Mutating a minibinder against a putative lumazine-binding protein

The starting design is a helical minibinder of 93 residues, modelled against a putative lumazine-binding protein from bacteria. All structures and binding effects described here are computed, not measured.

Target sequence: MKRYLFFLLLIVSFCLHAQTEDEKAAKQAIIQFFEGFHQKDSAMMQQVVHKDIILQTTFVNKEGKAQLRTQDASGFINAVVSRAESPVWQEKILSYNVQVDGTMANVWTPYEFWLDGKFLHCGVNSFQLFKDNGQWKIIYLIDTRRKQDCKQ

Starting design: MSEEEKFVKKKKEELEEVYEFLEKGGADYASYSMAFSNAVHTLGQLKKFAPDLYEEALDTVVEKMGDAADVDKEELKEELEEFVDDYVKKYLN

Computed backbone of the complex, before any changes:
């Protein structure tokens, strides 16, 4: 009986370690995405972006009506890497909330966007990831953009 | 072509790139942020080195960005002016 309990505790500990490893890896893919974004490095971004990625944004327009827009992913990456050196961009990621289920992960990141240390807007990024041959890749990103009521 | 004419031509081309980018992405996060940032860069250069062209360029950017991003144009203009003024102080003083 004590031998079976010991083996059960080892099995539970191993499973928790495996879940933690996937959570770290999914988070690391998002960290690398933003590293590439800030460094203007398309190769760094593309390593963690799936070829069939869908990019969207949602916001409330000046009439108070919710809008949804779809963005061209290759156009987005090209624009990031071709931008001027000044003003300096900073997307400040306030937290990472990670969920993993098998080969799917979600990463929820409240953010603030700053130009040369001056606040421009905030929102949340919602990333969906797929574990593609052992590597986590972003397959969907939708964000919000607003000036007020920033999340932490 | 004079150096001044080359400068003005370059800034107009930069603004056209901003407008093309807005037309492709509209109000999305990256397109808006990129357009705003690039507009601040170009408008700051115009305000310092070709001030006679600045107000018309600013109004055109406000019109096109306001339409594409579906935001209040008076608020956008005020915000752009603040960032442009800070840009000039930081990089072009």
């Amino acid at each position: 009986m004590k031998r079976y309990l010991f083996f059960l505790l080892l099995i539970v500990s191993f499973c928790l370690h495996a879940q933690t490893e996937d959570e770290k890896a999914a988070k690391q893919a998002i960290i690398q995405f933003f590293e590439g974004f800030h460094q203007k490095d398309s190769a760094m971004m593309q390593q963690v972006v799936h070829k069939d990625i869908i990019l969207q944004t949602t916001f409330v327009n000046k009439e108070g009506k919710a809008q949804l827009r779809t963005q061209d992913a290759s156009g987005f990456i090209n624009a990031v890497v071709s931008r001027a050196e000044s003003p300096v961009w900073q997307e400040k990621i306030l937290s990472y909330n990670v969920q993993v289920d098998g080969t799917m992960a979600n990463v929820w990141t409240p953010y603030e966007f700053w130009l040369d240390g001056k606040f421009l807007h905030c929102g949340v990024n919602s990333f969906q990831l797929f574990k593609d041959n052992g590597q986590w890749k972003i397959i969907y990103l939708i964000d919000t953009r607003r000036k007020q009521d920033c999340k932490q | 072509m004079s150096e001044e004419e080359k400068f003005v031509k370059k800034k107009k081309e930069e603004l056209e790139e901003v407008y093309e980018f807005l037309e492709k992405g509209g109000a999305d996060y990256a397109s808006y942020s990129m357009a705003f940032s690039n507009a601040v860069h170009t408008l700051g250069q115009l305000k310092k080195f070709a001030p006679d062209l600045y107000e018309e360029a600013l109004d055109t950017v406000v019109e096109k960005m306001g339409d594409a991003a579906d935001v209040d144009k008076e608020e956008l203009k005020e915000e752009l002016e603040e960032f442009v003024d800070d840009y000039v102080k930081k990089y072009l003083n």

The binder lays helix 2 across the target's Trp89, Phe113, Leu115, Leu120 and His121, while the preceding loop reaches target Phe59 and Arg145. Helix 4 runs past target Ser86, Asp116, Lys118 and Lys147, mixing aromatic contacts with salt bridges. In another loop, binder Asp70 meets target Asn61 and Lys62. Each step mutates the current lead, initially this design, and is compared with it.

Step 1 is E79I+F83H, and predicted affinity is far lower. In the lead, binder Glu79 forms a salt bridge with target Lys147, and binder Phe83 rests against target Leu115, Lys118 and Leu120. The variant cannot be placed reliably, so its contacts are unknown. Losing the charge, the hydrophobic ring or both could be responsible.

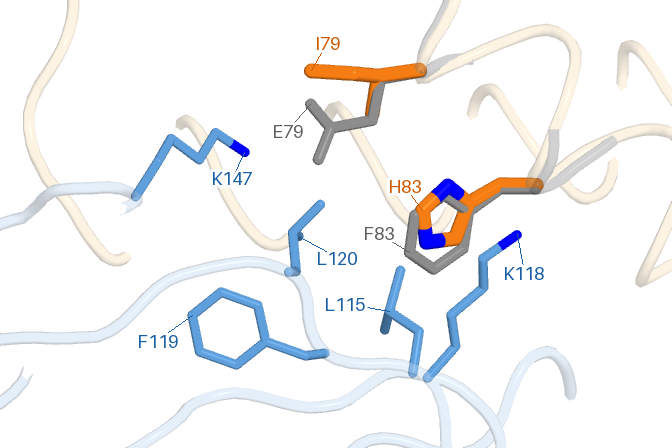
E79I+F83H laid onto the earlier pose, with old side chains gray, new ones orange, and target residues including Leu115, Leu120 and Lys147 blue. Here and below, any dashes link polar atoms that lie close in one sampled model; the description keeps to bonds found in a majority of the models.

Step 2, D28G+H41R, is favored by the calculation and becomes the current lead. Glycine gives up most of the contact that binder Asp28 made with target Thr57 and Gln71. On helix 2, Arg41 stays against target Ala84 but lacks the histidine's hydrogen bond to the target Ser86 backbone. These contacts do not explain the gain, and neither mutation can be credited alone.

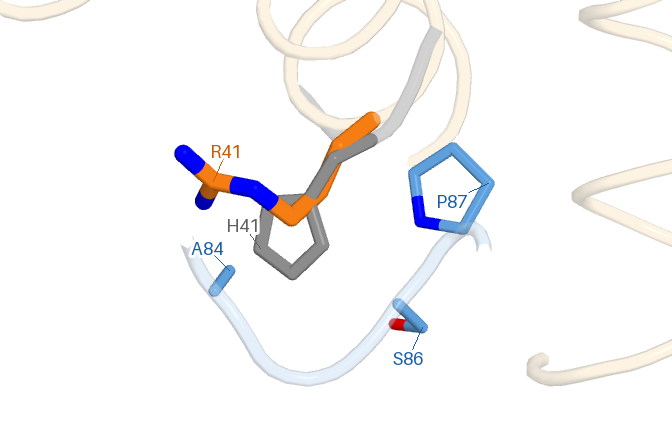
H41R beside target Ala84, Ser86 and Pro87.

With G26W+G28Y in step 3, predicted affinity is lower. In the binder loop, Trp26 only grazes target Gly75, and Tyr28 leans on target Asp72. Meanwhile binder Tyr29 loses target Phe113, and binder Ser31 loses its hydrogen bond to target Gln71. Replacing flexible glycines with large rings may shift the neighboring residues.

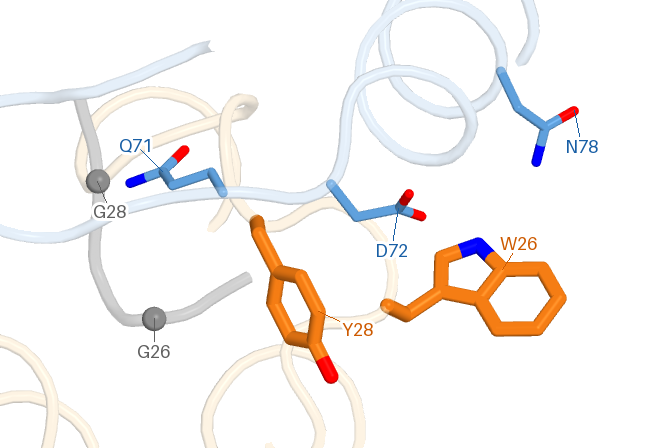
G26W+G28Y near target Gln71, Asp72 and Asn78, with the old binder laid onto the new pose.

Step 4 makes F36Y, which is strongly disfavored. Phe36 on binder helix 2 lies against target Leu115 and Leu120, and the tyrosine variant yields no dependable binding geometry. A plausible reason is the cost of putting a hydroxyl into a hydrophobic patch without a hydrogen-bond partner.

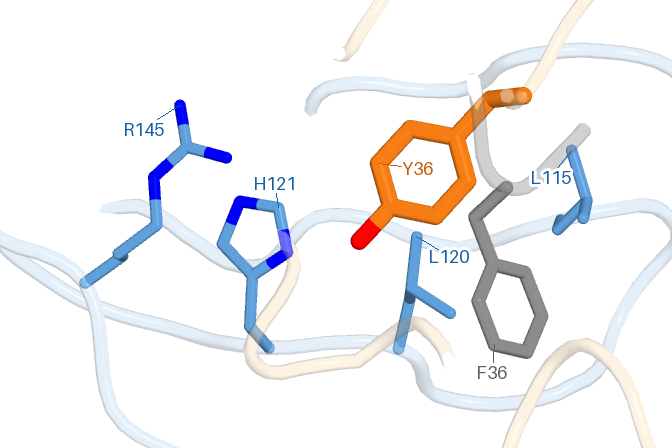
F36Y with target Leu115, Leu120, His121 and Arg145.

In step 5, M34W leaves predicted affinity about the same, and the lead stands. Binder Met34 touches target Phe76, Ala79, Val80 and Trp89. Tryptophan keeps Ala79 and Trp89 and adds a hydrogen bond to the Ala79 backbone, which may offset the hydrophobic contact it gives up.

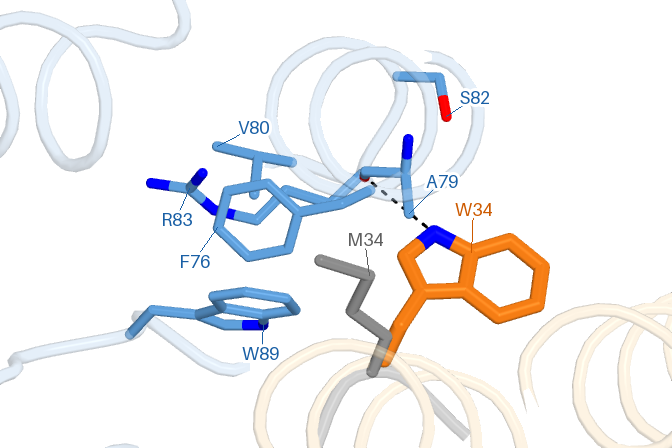
M34W among target Phe76, Ala79, Val80 and Trp89.

Step 6, S31P+F83L, is inferior by the score. Proline removes the hydrogen bond from binder Ser31 to target Gln71. The smaller Leu83 still reaches target Lys118 but no longer Leu115 or Leu120, and binder Ser33 loses its hydrogen bond to target His121. Either a disturbed helix 2 or poorer cover of the leucines could account for the drop.

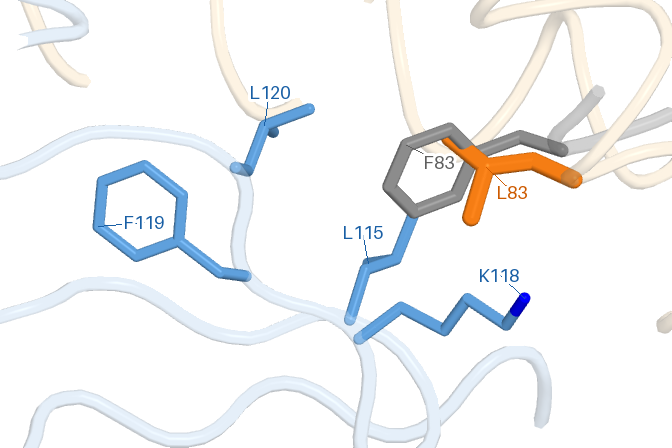
F83L facing target Leu115, Lys118 and Leu120.

Step 7 is S33D, and predicted affinity is far higher, so the mutation joins D28G+H41R in the current lead. Binder Ser33 touched target Phe113 and hydrogen-bonded to His121. Aspartate keeps both interactions and also fits against target Trp89 and His121. A carboxylate may be a better partner for the histidine while filling more space. Binder Tyr29 also shifts, leaving target Glu91 for Phe76 and Leu141, so the benefit may extend beyond the mutated site.

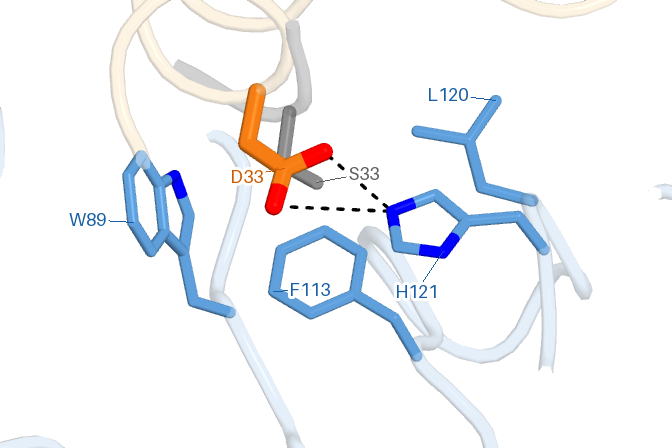
S33D with target Trp89, Phe113 and His121.

The calculation strongly disfavors step 8, D70L. Binder Asp70 hydrogen-bonds to target Asn61 and forms a salt bridge with Lys62, despite the like charge of target Glu63 nearby. The variant adopts a different pose, with Leu70 against target Phe59, Arg145 and Lys147. This suggests that the aspartate's polar contacts help set the binder's orientation.

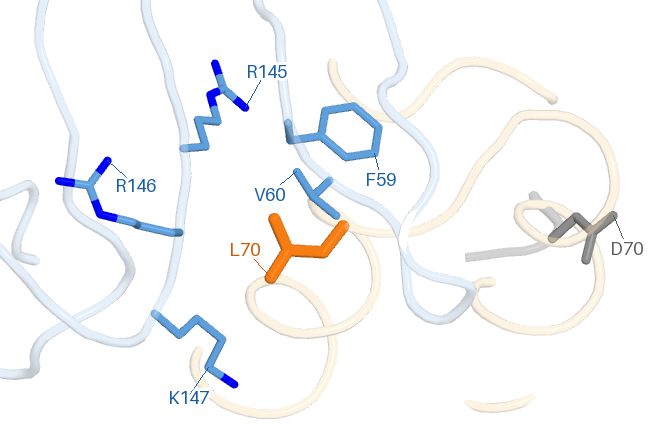
D70L near target Phe59, Arg145 and Lys147, with the old binder laid onto the new pose.

Step 9, F21I, is about level with the lead and is not kept. By now Phe21 on binder helix 1 only brushes target Ala79, and isoleucine makes no consistent contact. The position appears to contribute little to the interface.

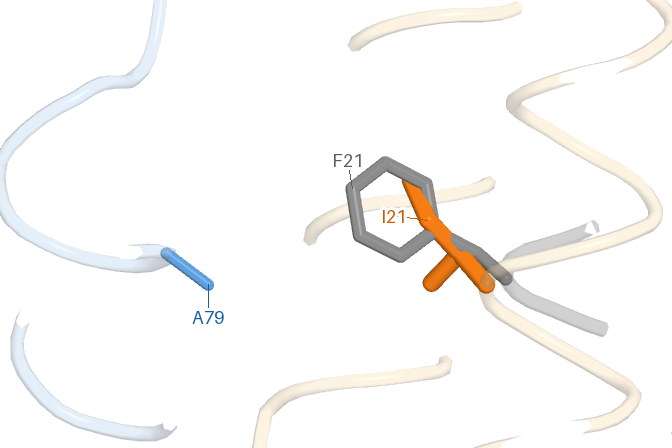
F21I beside target Ala79.

For Y32P+E79D in step 10, predicted affinity is essentially unchanged, and the lead stays. Binder Pro32 touches target Arg145 as the tyrosine did, and the shorter Asp79 retains the salt bridge to target Lys147. Proline is probably tolerated because it sits near the start of helix 2, where its missing backbone NH matters less.

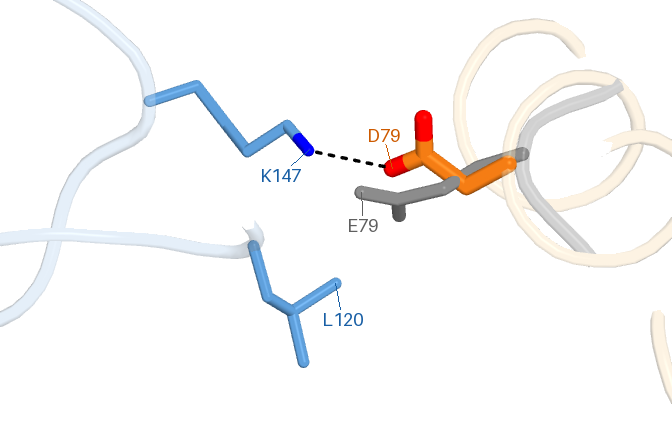
E79D with target Leu120 and Lys147.

Step 11 introduces A30M, which the calculation neither favors nor disfavors. Binder Ala30 makes only faint contact with target Gln71 and Phe76, whereas methionine extends to target Phe37, Phe76 and Val80. There is evidently room here, but the contacts do not show why filling it brings no gain. Alanine stays.

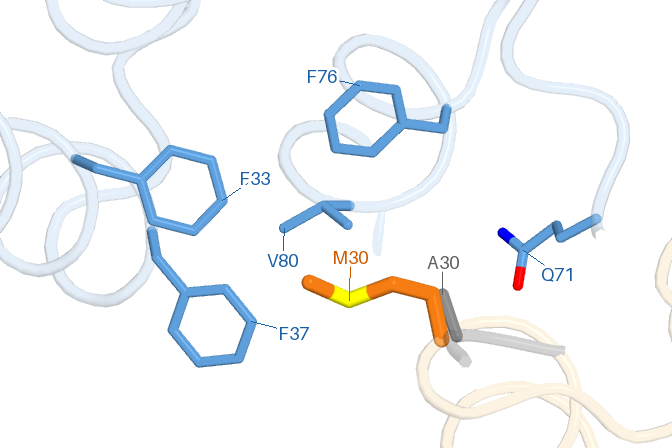
A30M among target Phe33, Phe37, Phe76 and Val80.

In step 12, R41V lowers predicted affinity. In the current lead, binder Arg41 lies along target Ala84 and hydrogen-bonds to Ser86. Valine scarcely reaches that target loop, and neighboring binder Val40 loses target Pro87. The site seems to suit a longer side chain with a polar end.

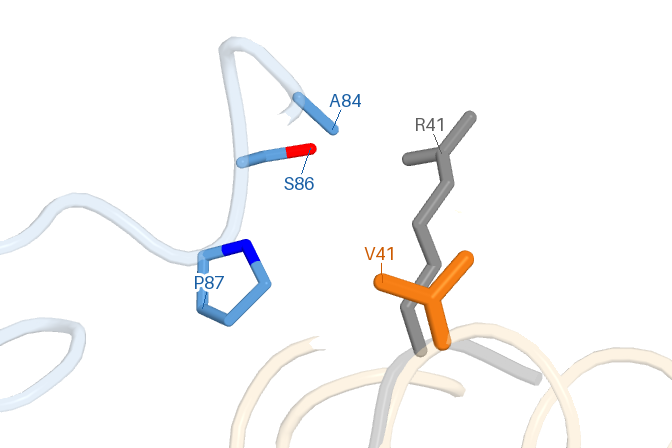
R41V opposite target Ala84, Ser86 and Pro87.

Step 13, F83I+Y91K, is far inferior by the score. Binder Ile83 keeps just a trace of contact with target Leu120, where phenylalanine also covered Leu115 and Lys118. Binder Lys91 forms a salt bridge with target Asp116 in place of the tyrosine's hydrogen bond and its contact with Ser86. The new charge pair apparently cannot make up for the lost rings, though their separate costs are unknown.

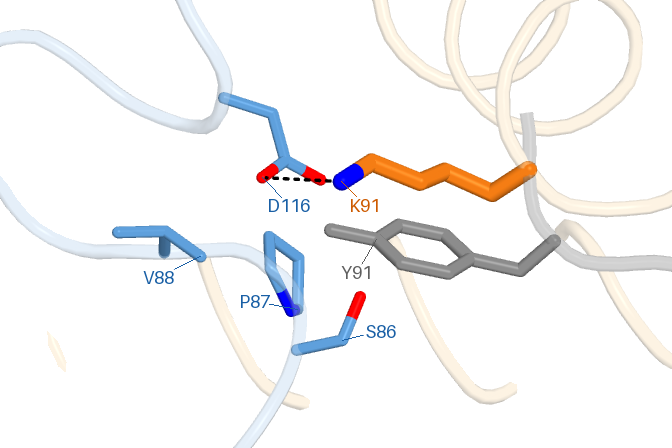
Y91K near target Ser86, Pro87 and Asp116.

Step 14 combines Y29S+D33I, with little change in predicted affinity, and is not carried forward. Binder Ser29 trades the tyrosine's contact with target Phe76 and Leu141 for hydrogen bonds to Thr57 and Asp143. Binder Ile33 stays against target Trp89 and Phe113 but loses His121. The mutations may compensate for each other, or filling the space at position 33 may matter as much as the hydrogen bond.

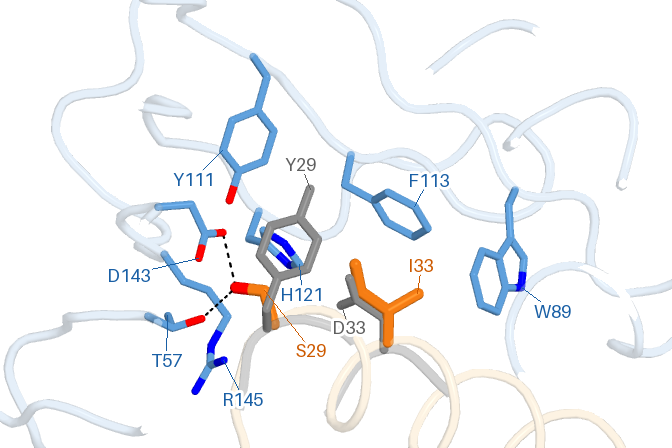
Y29S+D33I with target Thr57, Trp89, Phe113, His121 and Asp143.

A27V+F36L, in step 15, is disfavored by the calculation. Binder Val27 still meets target Phe59 but lacks alanine's backbone hydrogen bond to target Arg145. Binder Leu36 holds target Leu120 and lets go of Leu115. A salt bridge appears between binder Asp33 and target Arg145, but seemingly does not repay the losses, which could stem from either mutation.

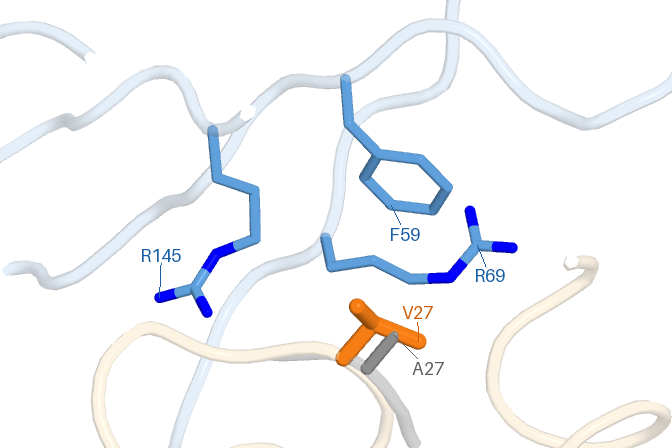
A27V beside target Phe59, Arg69 and Arg145.

Step 16 is D33L+S37R, and predicted affinity is much lower. Binder Leu33 keeps the aspartate's aromatic neighbors but cannot hydrogen-bond to target His121. Binder Arg37 loses the serine's hydrogen bond to target Trp89 and bonds instead to the backbone of target Ala84, Ser86 and Pro87, close to the positive Arg83. Since a hydrophobic residue at 33 was tolerated in step 14, crowding or repulsion from the arginine is a reasonable suspect, although it is not tested alone.

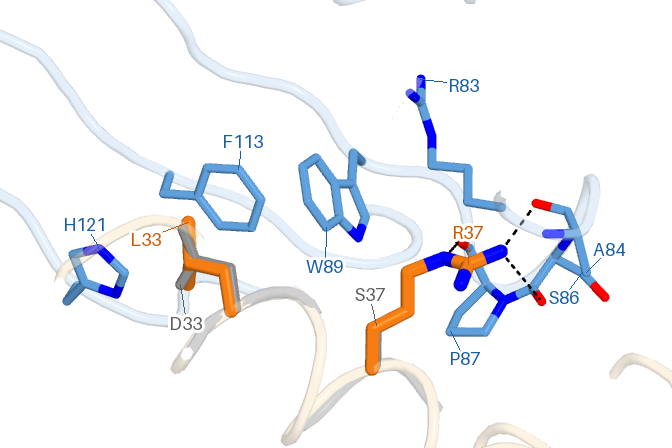
D33L+S37R with target Arg83, Ser86, Trp89 and His121.

Step 17, A30L, is roughly equal to the lead by the score and is set aside. Leucine reaches target Phe76, Val80 and Trp89, well beyond the light touch of binder Ala30. As with methionine, added hydrophobic contact here brings no predicted advantage.

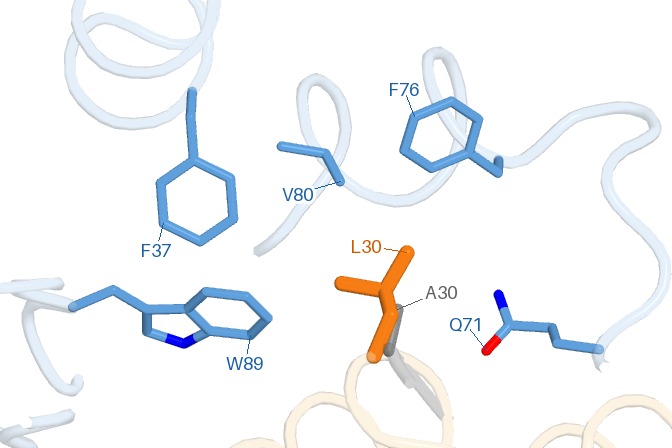
A30L among target Phe76, Val80 and Trp89.

In step 18, F21E+F36I leaves predicted affinity about where it was, and the lead is retained. Binder Glu21 has no lasting target contact, consistent with a peripheral site. Binder Ile36 keeps target Leu120 and loses Leu115, as leucine did in step 15. That lost contact alone therefore seems insufficient to explain the earlier decline.

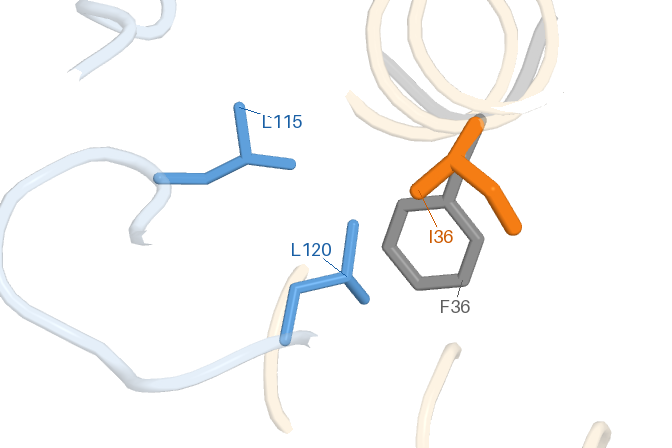
F36I against target Leu115 and Leu120.

The best design overall is the lead from step 7, carrying D28G+S33D+H41R. Its predicted affinity is far higher than that of the starting design, and its interface is modelled with confidence.

Final design: MSEEEKFVKKKKEELEEVYEFLEKGGAGYASYDMAFSNAVRTLGQLKKFAPDLYEEALDTVVEKMGDAADVDKEELKEELEEFVDDYVKKYLN

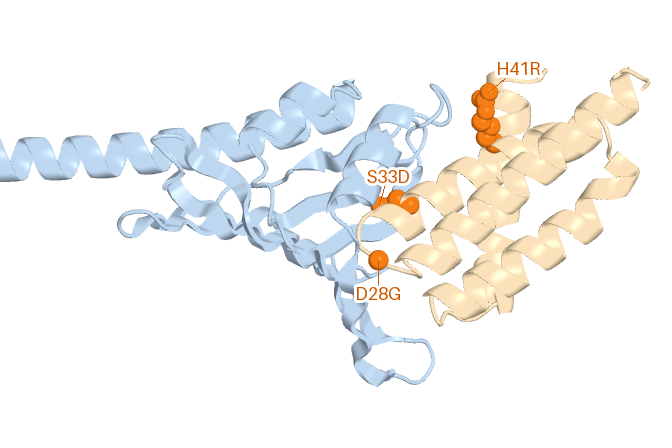
The whole final complex, with the target pale blue, the binder pale orange, and side chains that differ from the start as orange spheres.

The predictions favor a binder whose helix 2 fits closely against target Trp89, Phe113 and His121. Aspartate at binder position 33 gives the clearest gain, combining contact with these rings and a hydrogen bond to the histidine, although isoleucine is tolerated alongside Y29S. On the same helix, the calculation prefers a nonpolar side chain at 36, facing target Leu120, and a long polar one such as arginine at 41, facing target Ala84 and Ser86. Small, hydrogen-bonding Ser37 also looks worth keeping.

Around that center, the predictions support binder Asp70 against target Asn61 and Lys62, and binder Phe83 over target Leu115, Lys118 and Leu120. Every replacement of Phe83 fares worse, though always with a second mutation. Paired mutations likewise give tentative support to binder Ala27, Tyr91 and an acidic residue at 79. Binder positions 21, 30 and 34 accept other side chains without predicted gain. The changes to avoid are tyrosine at 36, valine at 41, leucine at 70, bulky rings at 26 and 28 together, and arginine at 37 combined with leucine at 33.